# A nanobody against a Uma2 family endonuclease

The site on this Uma2 family endonuclease mixes hydrophobic side chains with lysines, arginines and acidic residues. A binder has to cover the nonpolar surface without leaving nearby charges buried and unpaired.

Target: MDILQKSLTYQAFREMEFEEGDNFWYEIINGKLVQKETPNLYHQAVLGEIVFRLGKFVKYNHLGKILYAPLDVVLEKENMYHPDIFFIKKERFFIIDDKEKVVLGAPDLAIEILSKSTAGDDKGEKKDNYEKFGVREYWLVDPIRKSFEIYNLINDRFKLTSYLEEAGTLKSTLLKGFEMDIEEVFSDAEF

Starting nanobody: EVQLVESGGGLVQAGGSLRLSCAASGFKSKIPFMTWYRQAPGKEREWVAAIDLVGLEFYADSVKGRFTISRDNSKNTVYLQMNSLKPEDTAVYYCNVEDTANTDLDFGYWGQGTQVTVSS

Predicted structure:
Amino acid sequence: MDILQKSLTYQAFREMEFEEGDNFWYEIINGKLVQKETPNLYHQAVLGEIVFRLGKFVKYNHLGKILYAPLDVVLEKENMYHPDIFFIKKERFFIIDDKEKVVLGAPDLAIEILSKSTAGDDKGEKKDNYEKFGVREYWLVDPIRKSFEIYNLINDRFKLTSYLEEAGTLKSTLLKGFEMDIEEVFSDAEF
Amino acid sequence: EVQLVESGGGLVQAGGSLRLSCAASGFKSKIPFMTWYRQAPGKEREWVAAIDLVGLEFYADSVKGRFTISRDNSKNTVYLQMNSLKPEDTAVYYCNVEDTANTDLDFGYWGQGTQVTVSS
Repeated sequence: MDILQKSLTYQAFREMEFEEGDNFWYEIINGKLVQKETPNLYHQAVLGEIVFRLGKFVKYNHLGKILYAPLDVVLEKENMYHPDIFFIKKERFFIIDDKEKVVLGAPDLAIEILSKSTAGDDKGEKKDNYEKFGVREYWLVDPIRKSFEIYNLINDRFKLTSYLEEAGTLKSTLLKGFEMDIEEVFSDAEF
Repeated sequence: EVQLVESGGGLVQAGGSLRLSCAASGFKSKIPFMTWYRQAPGKEREWVAAIDLVGLEFYADSVKGRFTISRDNSKNTVYLQMNSLKPEDTAVYYCNVEDTANTDLDFGYWGQGTQVTVSS
């Protein structure tokens, strides 16, 4: 399967057959098909706590929609990702194609919660492409270090604008007025 | 200083064509989306088409198949080719641009608009 000789496009990916019909475990990173492992329970619990807090803020302020994986997000024809959490402002809802069950274009906010199998891509090629294709704010969340890294797109480059580890109040530059206590997020995610 | 200048509007008979342009200047960063809106007298402004940084095109149902959006990144210019025009396409057409230098969700830049009038 890795031996296609050519870069894989999203169109070609849609034509592939998958065992059990579960194509949700794949991404396309710079034309290469990448299989993701199932996230562990704590990863999903952290995801849930972040979605709850962001979703409440976004809904209360009528800003747009918080969505989460699995969902195909196509930045361009050779790059399709499943961001753990992402935000699309209401003025950009036209990138959502419900018939084809795909988002066609960069979300305004993307959040990746690191796992052993994904951390290299989330900090490397995926981060570079989120920057290149215009994601306004990018979060890297490390559930082992209990840290949040926030990058904002400033003059076409991601700049680290906030780093918190173990404790502190996270503030989003993109979502003005949003605050979240990171210690509370990681604590509430415990079983 | 950021400026948006629309041009290419005018009077045309039904079935005719027009090509609108919007030249964007004063931006220091890439423009992720360039968007066309229109507003007919007495109606709310409505979205028409958008094009992103990599050239993905999006259209409102009412114009799909008749209008084509494009952009020239070397000139920071967006175009709207309007074919098979109908009287209901009569409106002031506005371009809207956001850039990455502004982190607020509500910010964007608007042109002054260009009038399109389609006679029956």

Numbering is sequential along each chain, with no antibody scheme applied. All structures and binding effects here come from computation, not experiment. Each design applies swaps to the parent sequence, the best nanobody so far, and is compared with it.

## The hydrophobic contacts of CDR3 and CDR2

Design S29G+L105D has diminished predicted binding. In the parent, Ser29 rests on the target's Asn155, and Leu105 sits in a pocket formed by the target's Leu63, Phe87, Lys89 and Leu174. The design has no reliable pose, but burying a carboxylate there is plausibly costly.

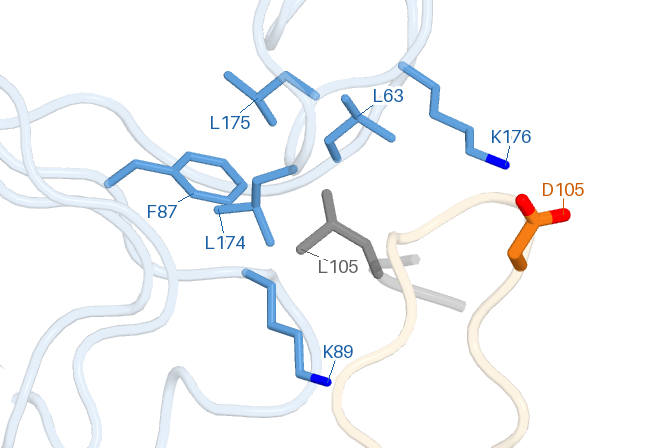
L105D, overlaid on the parent's pose near target Leu63, Phe87 and Leu174, with the old side chain gray, the new one orange and target residues blue. Only one of the repeated predictions is pictured each time, with dashes for its possible hydrogen bonds; the text follows the consensus of the predictions, so the two can differ.

With S29G+F58T, the target is expected to be bound less well. The parent's Phe58 covers a hydrophobic patch of target Phe94, Ile95 and Leu104. A small, polar threonine probably covers less, though the pose is uncertain and Ser29 changes too.

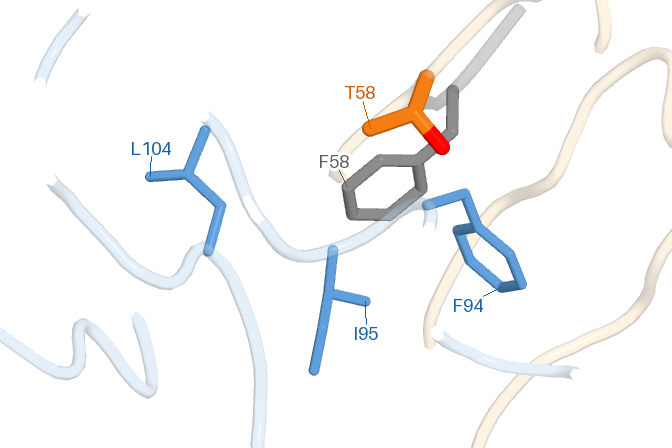
F58T beside target Phe94, Ile95 and Leu104.

S29A+L105E shows a loss in computed affinity and no dependable pose. Glutamate is longer than aspartate but brings the same charge to Leu105's largely nonpolar pocket. Its effect cannot be separated from losing the Ser29 hydroxyl.

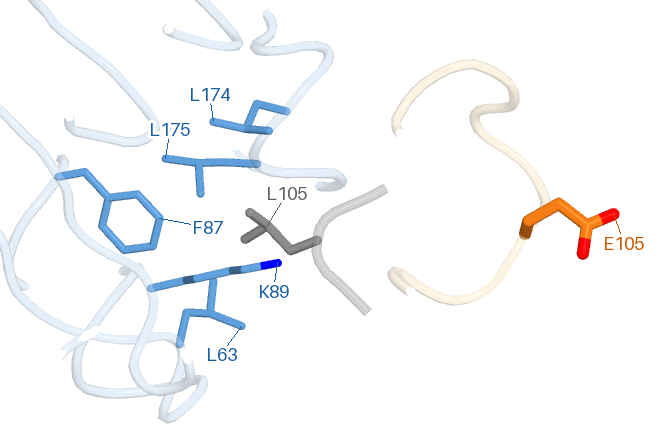
L105E, overlaid on the parent's pose near target Leu63, Phe87 and Lys89.

For E98D+L105I, modelled binding falls, although both swaps are conservative. Aspartate may be too short for the salt bridge Glu98 makes with the target's Lys89, and isoleucine branches differently from leucine. Without a settled pose, both explanations are tentative.

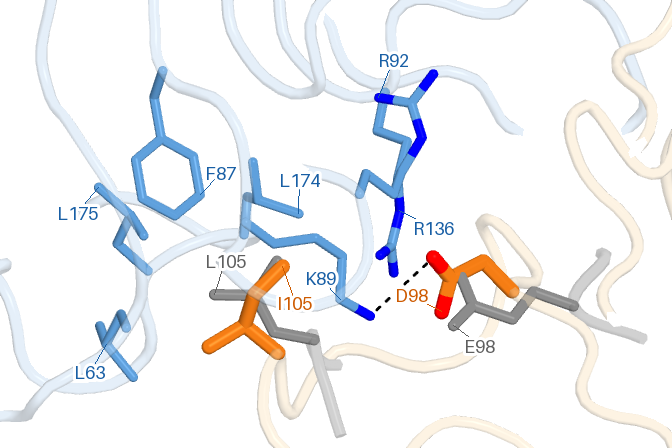
L105I and E98D near target Phe87, Lys89, Arg92 and Leu174.

## The margins of the CDR2 and CDR3 loops

Following D52F+D99L, binding is predicted to be weaker. The parent's Asp52 has no lasting target contact, and Asp99 only grazes the target's Arg136. The design cannot be placed reliably, and these sparse contacts do not explain the loss.

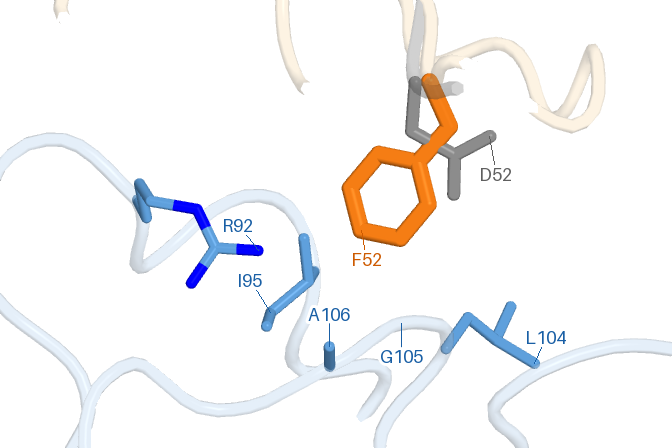
D52F, overlaid on the parent's pose near target Arg92, Ile95 and Leu104.

L53W+N102F also loses computed affinity. In the parent, Leu53 brushes the target's Lys132 and the Asn102 backbone hydrogen-bonds to the target's Arg136. Large rings may fit these polar surroundings poorly, but no firm pose confirms it.

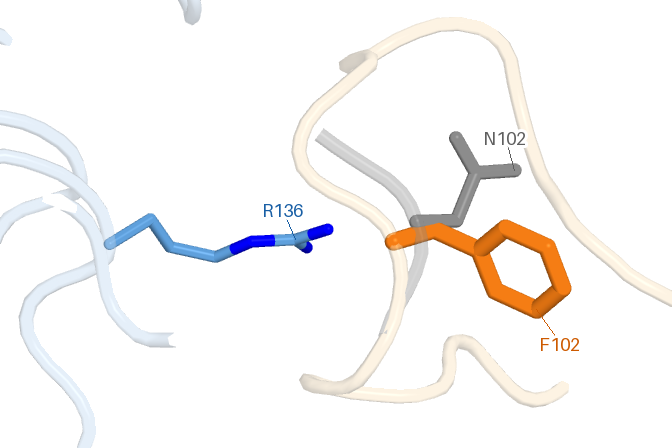
N102F beside target Arg136.

## The target's Phe94 helix and Thr173 loop

F58W+T103V has reduced predicted binding and no trustworthy pose. Tryptophan enlarges the ring lying over the target's Phe94 patch, while valine removes the hydroxyl from a residue touching the target's Thr173. The patch may need a particular shape as well as hydrophobicity.

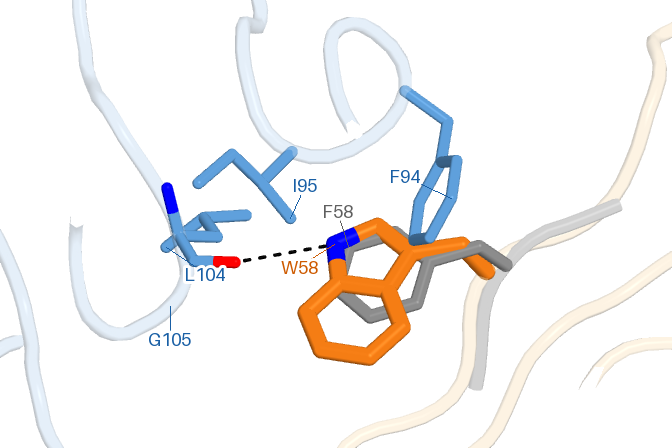
F58W beside target Phe94, Ile95 and Leu104.

With F33Y+D104E, the target is expected to be bound better. Tyr33 keeps phenylalanine's packing on target Arg92, Phe94 and Ile95 and adds a hydrogen bond to Arg92. Glu104 gives up aspartate's salt bridge to the target's Lys176 and barely meets the surface.

Elsewhere, Thr103 gains packing on target Ile154, Leu105 pairs its backbone with target Leu174, and Ser29 leaves target Asn155. The new hydroxyl is a plausible contributor, though neither swap is tested alone. This design becomes the parent.

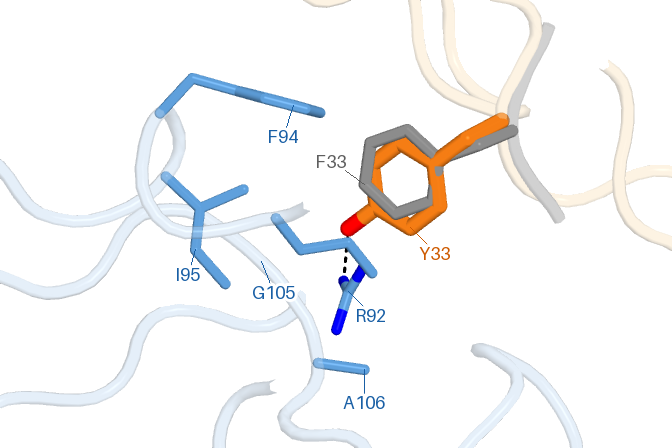
F33Y beside target Arg92, Phe94 and Ile95.

F58A+T103D shows a large loss in computed affinity. Alanine removes the ring covering the target's Phe94 patch, and aspartate puts a charge where Thr103 meets the target's Ile154. Either could be costly, and no clear pose emerges.

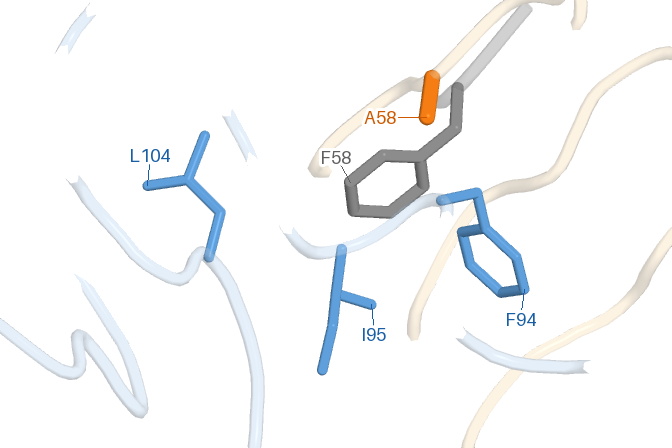
F58A beside target Phe94, Ile95 and Leu104.

For A50P+F58I, modelled binding drops sharply, again without a credible pose. The parent's Ala50 and Phe58 both touch the target's Phe94. Proline may distort the nanobody's strand, and isoleucine lacks phenylalanine's flat face.

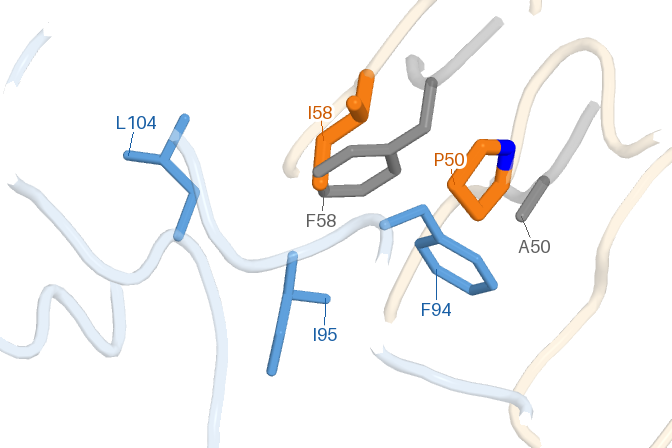
F58I and A50P beside target Phe94, Ile95 and Leu104.

## CDR1 and the target's Asp156

Following K30F+E104R, binding is predicted to be much weaker. The parent's Lys30 lies against the target's Asp156 and hydrogen-bonds to it through the backbone. Phenylalanine removes a positive charge beside that acid, while Arg104 adds one near the target's Lys176. Both look unfavorable, although the pose is unresolved.

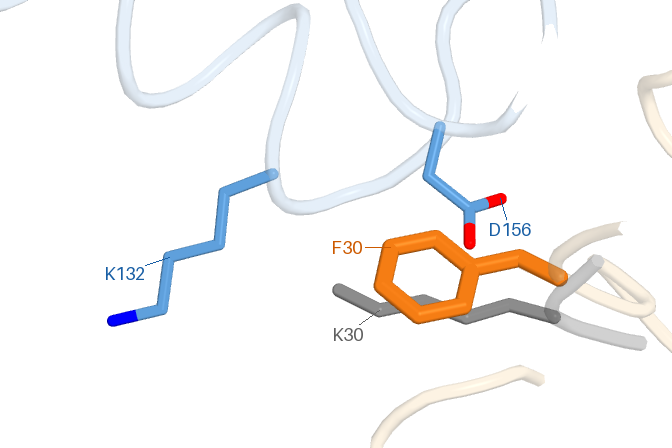
K30F beside target Lys132 and Asp156.

K30R+P32L brings a large gain in computed affinity. Arg30 keeps lysine's contacts with the target's Asp156, adds a salt bridge to it, packs on target Lys132, and hydrogen-bonds to the backbones of target Glu131 and Lys132. Arginine's branched tip suits such a cluster of acceptors. Leu32 lightly touches target Gly134 and Arg136, where proline had no steady contact.

Glu98 also gains a salt bridge to target Arg136 and Leu53 settles on target Phe133, while Tyr33 leaves target Phe94 and Asp99 and Leu105 each lose a backbone hydrogen bond. Arg30's network is the most visible explanation, but removing proline may also help the loop. Both swaps pass into the parent.

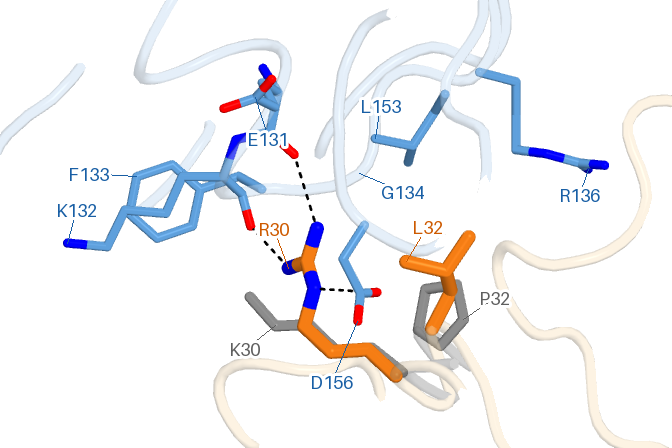
K30R and P32L near target Glu131, Lys132, Gly134, Arg136 and Asp156.

R30N+L105Y has diminished predicted binding. Asn30 still touches the target's Asp156 but loses the salt bridge and the bonds to the Glu131 and Lys132 backbones. Tyr105 keeps leucine's pocket contacts and adds hydrogen bonds to target Glu91 and the Leu63 backbone. The loss at position 30 may outweigh these additions, so tyrosine's own value is unknown.

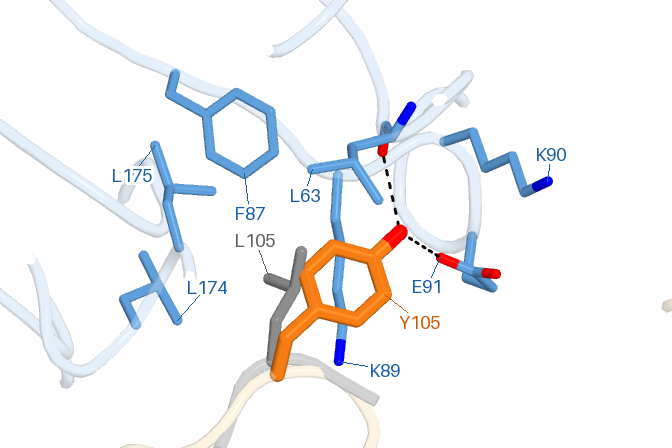
L105Y among target Leu63, Phe87, Lys89, Glu91 and Leu174.

With S29D+Y33P, the target is expected to be bound far less well. Ser29 and Tyr33 pack on target Asn155 and Arg92 in this parent, and neither replacement holds a contact. Arg30 loses hydrogen bonds to target Glu131, Lys132 and Asp156, and Glu98 ends up near the like-charged target Asp108. This suggests a disturbance across CDR1.

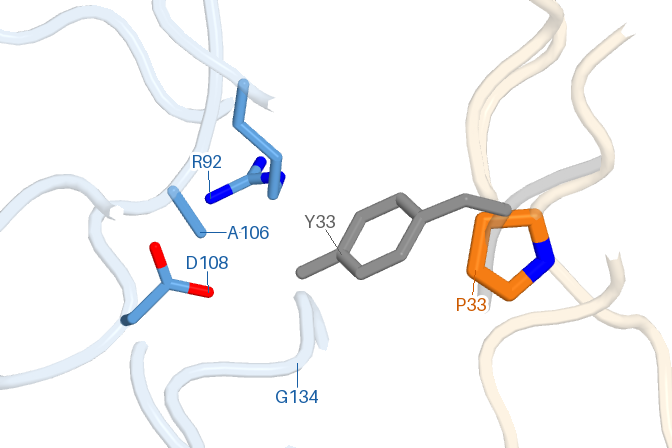
Y33P near target Arg92, Ala106 and Asp108.

## The target's Ile154 strand and Phe133 helix

A101K+T103A shows a gain in computed affinity. Ala103 retains threonine's packing on target Ile154 and Thr173 and adds Asn152, perhaps because a smaller side chain lets the loop sit closer. Lys101, like the alanine before it, only skims the target near Asn155.

Leu32 now packs on target Gly134 and Asp99 regains its backbone bond to target Arg136, while Thr100 and Leu105 each lose a contact. The credit cannot be divided between the swaps, and both join the parent.

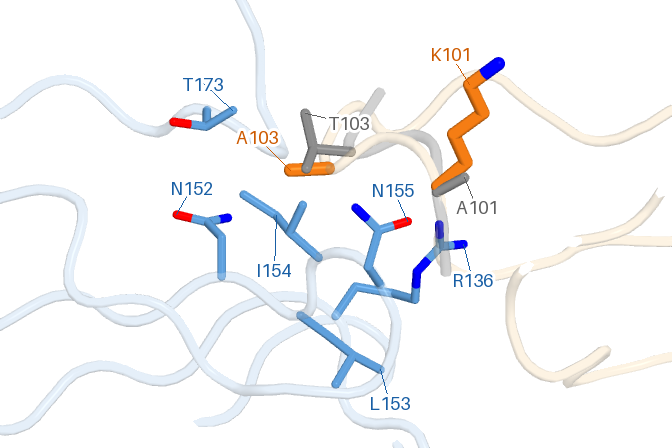
T103A and A101K near target Asn152, Ile154, Asn155 and Thr173.

For L53K+E104Y, modelled binding falls steeply. Lys53 keeps leucine's contact with target Phe133 and adds a hydrogen bond to the target's Lys132 backbone. Tyr104 packs on target Thr173, which glutamate only grazed. However, Arg30 loses packing on target Asp156, and Leu105 trades its backbone bond with target Leu174 for one with Lys89. These shifts do not clearly explain so large a loss, though extra positive charge beside Lys132 may contribute.

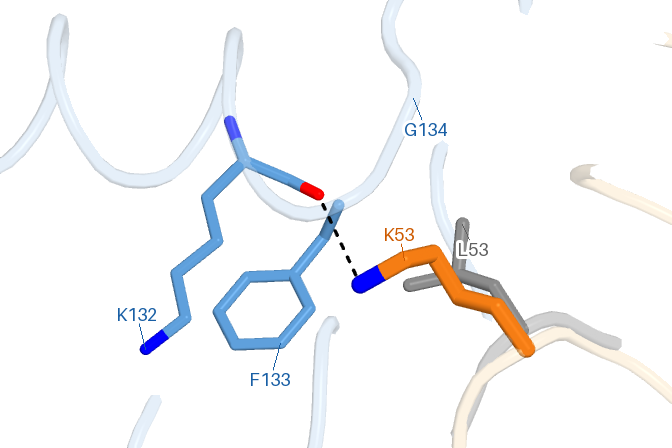
L53K beside target Lys132, Phe133 and Gly134.

## What this target wants from a binder

The best design carries K30R+P32L+F33Y+A101K+T103A+D104E. It has a confidently modelled interface and is predicted to bind far better than the starting nanobody.

Final nanobody: EVQLVESGGGLVQAGGSLRLSCAASGFKSRILYMTWYRQAPGKEREWVAAIDLVGLEFYADSVKGRFTISRDNSKNTVYLQMNSLKPEDTAVYYCNVEDTKNAELDFGYWGQGTQVTVSS

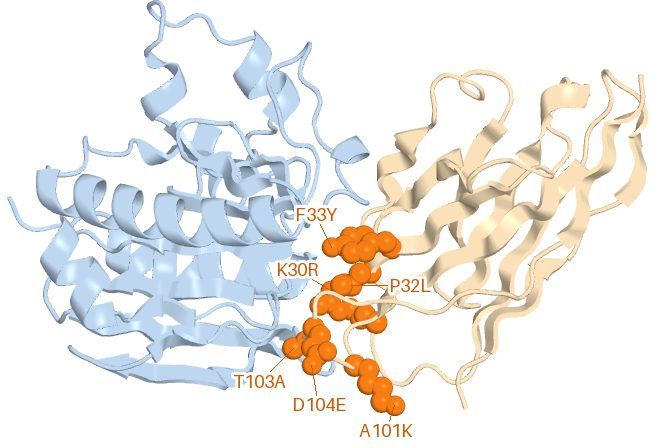
The final complex, with the target pale blue, the nanobody pale orange and the side chains that differ from the start as orange spheres.

The predictions favor two hydrophobic anchors on the binder. Phe58, supported by Trp47, Ala50 and Leu56, covers the target's Phe94 patch, and Leu105 occupies the pocket lined by target Leu63, Phe87 and Leu174. Every design altering either anchor fares worse, although each also carries a second swap.

Around these anchors, the predictions favor well-matched polar groups: Arg30 against target Asp156 and the Glu131 and Lys132 backbones, Glu98 between target Lys89 and Arg136, and Thr100 hydrogen-bonded to target Asn155 and Asp156. They also favor tyrosine at binder position 33 against target Arg92, leucines at 32 and 53, and a small residue at 103.

The computed losses argue against acids at binder positions 103 and 105, prolines at 33 and 50, uncharged replacements at 30, and bulky hydrophobic groups added at the polar margins. Because all swaps come in pairs, each of these preferences remains an inference.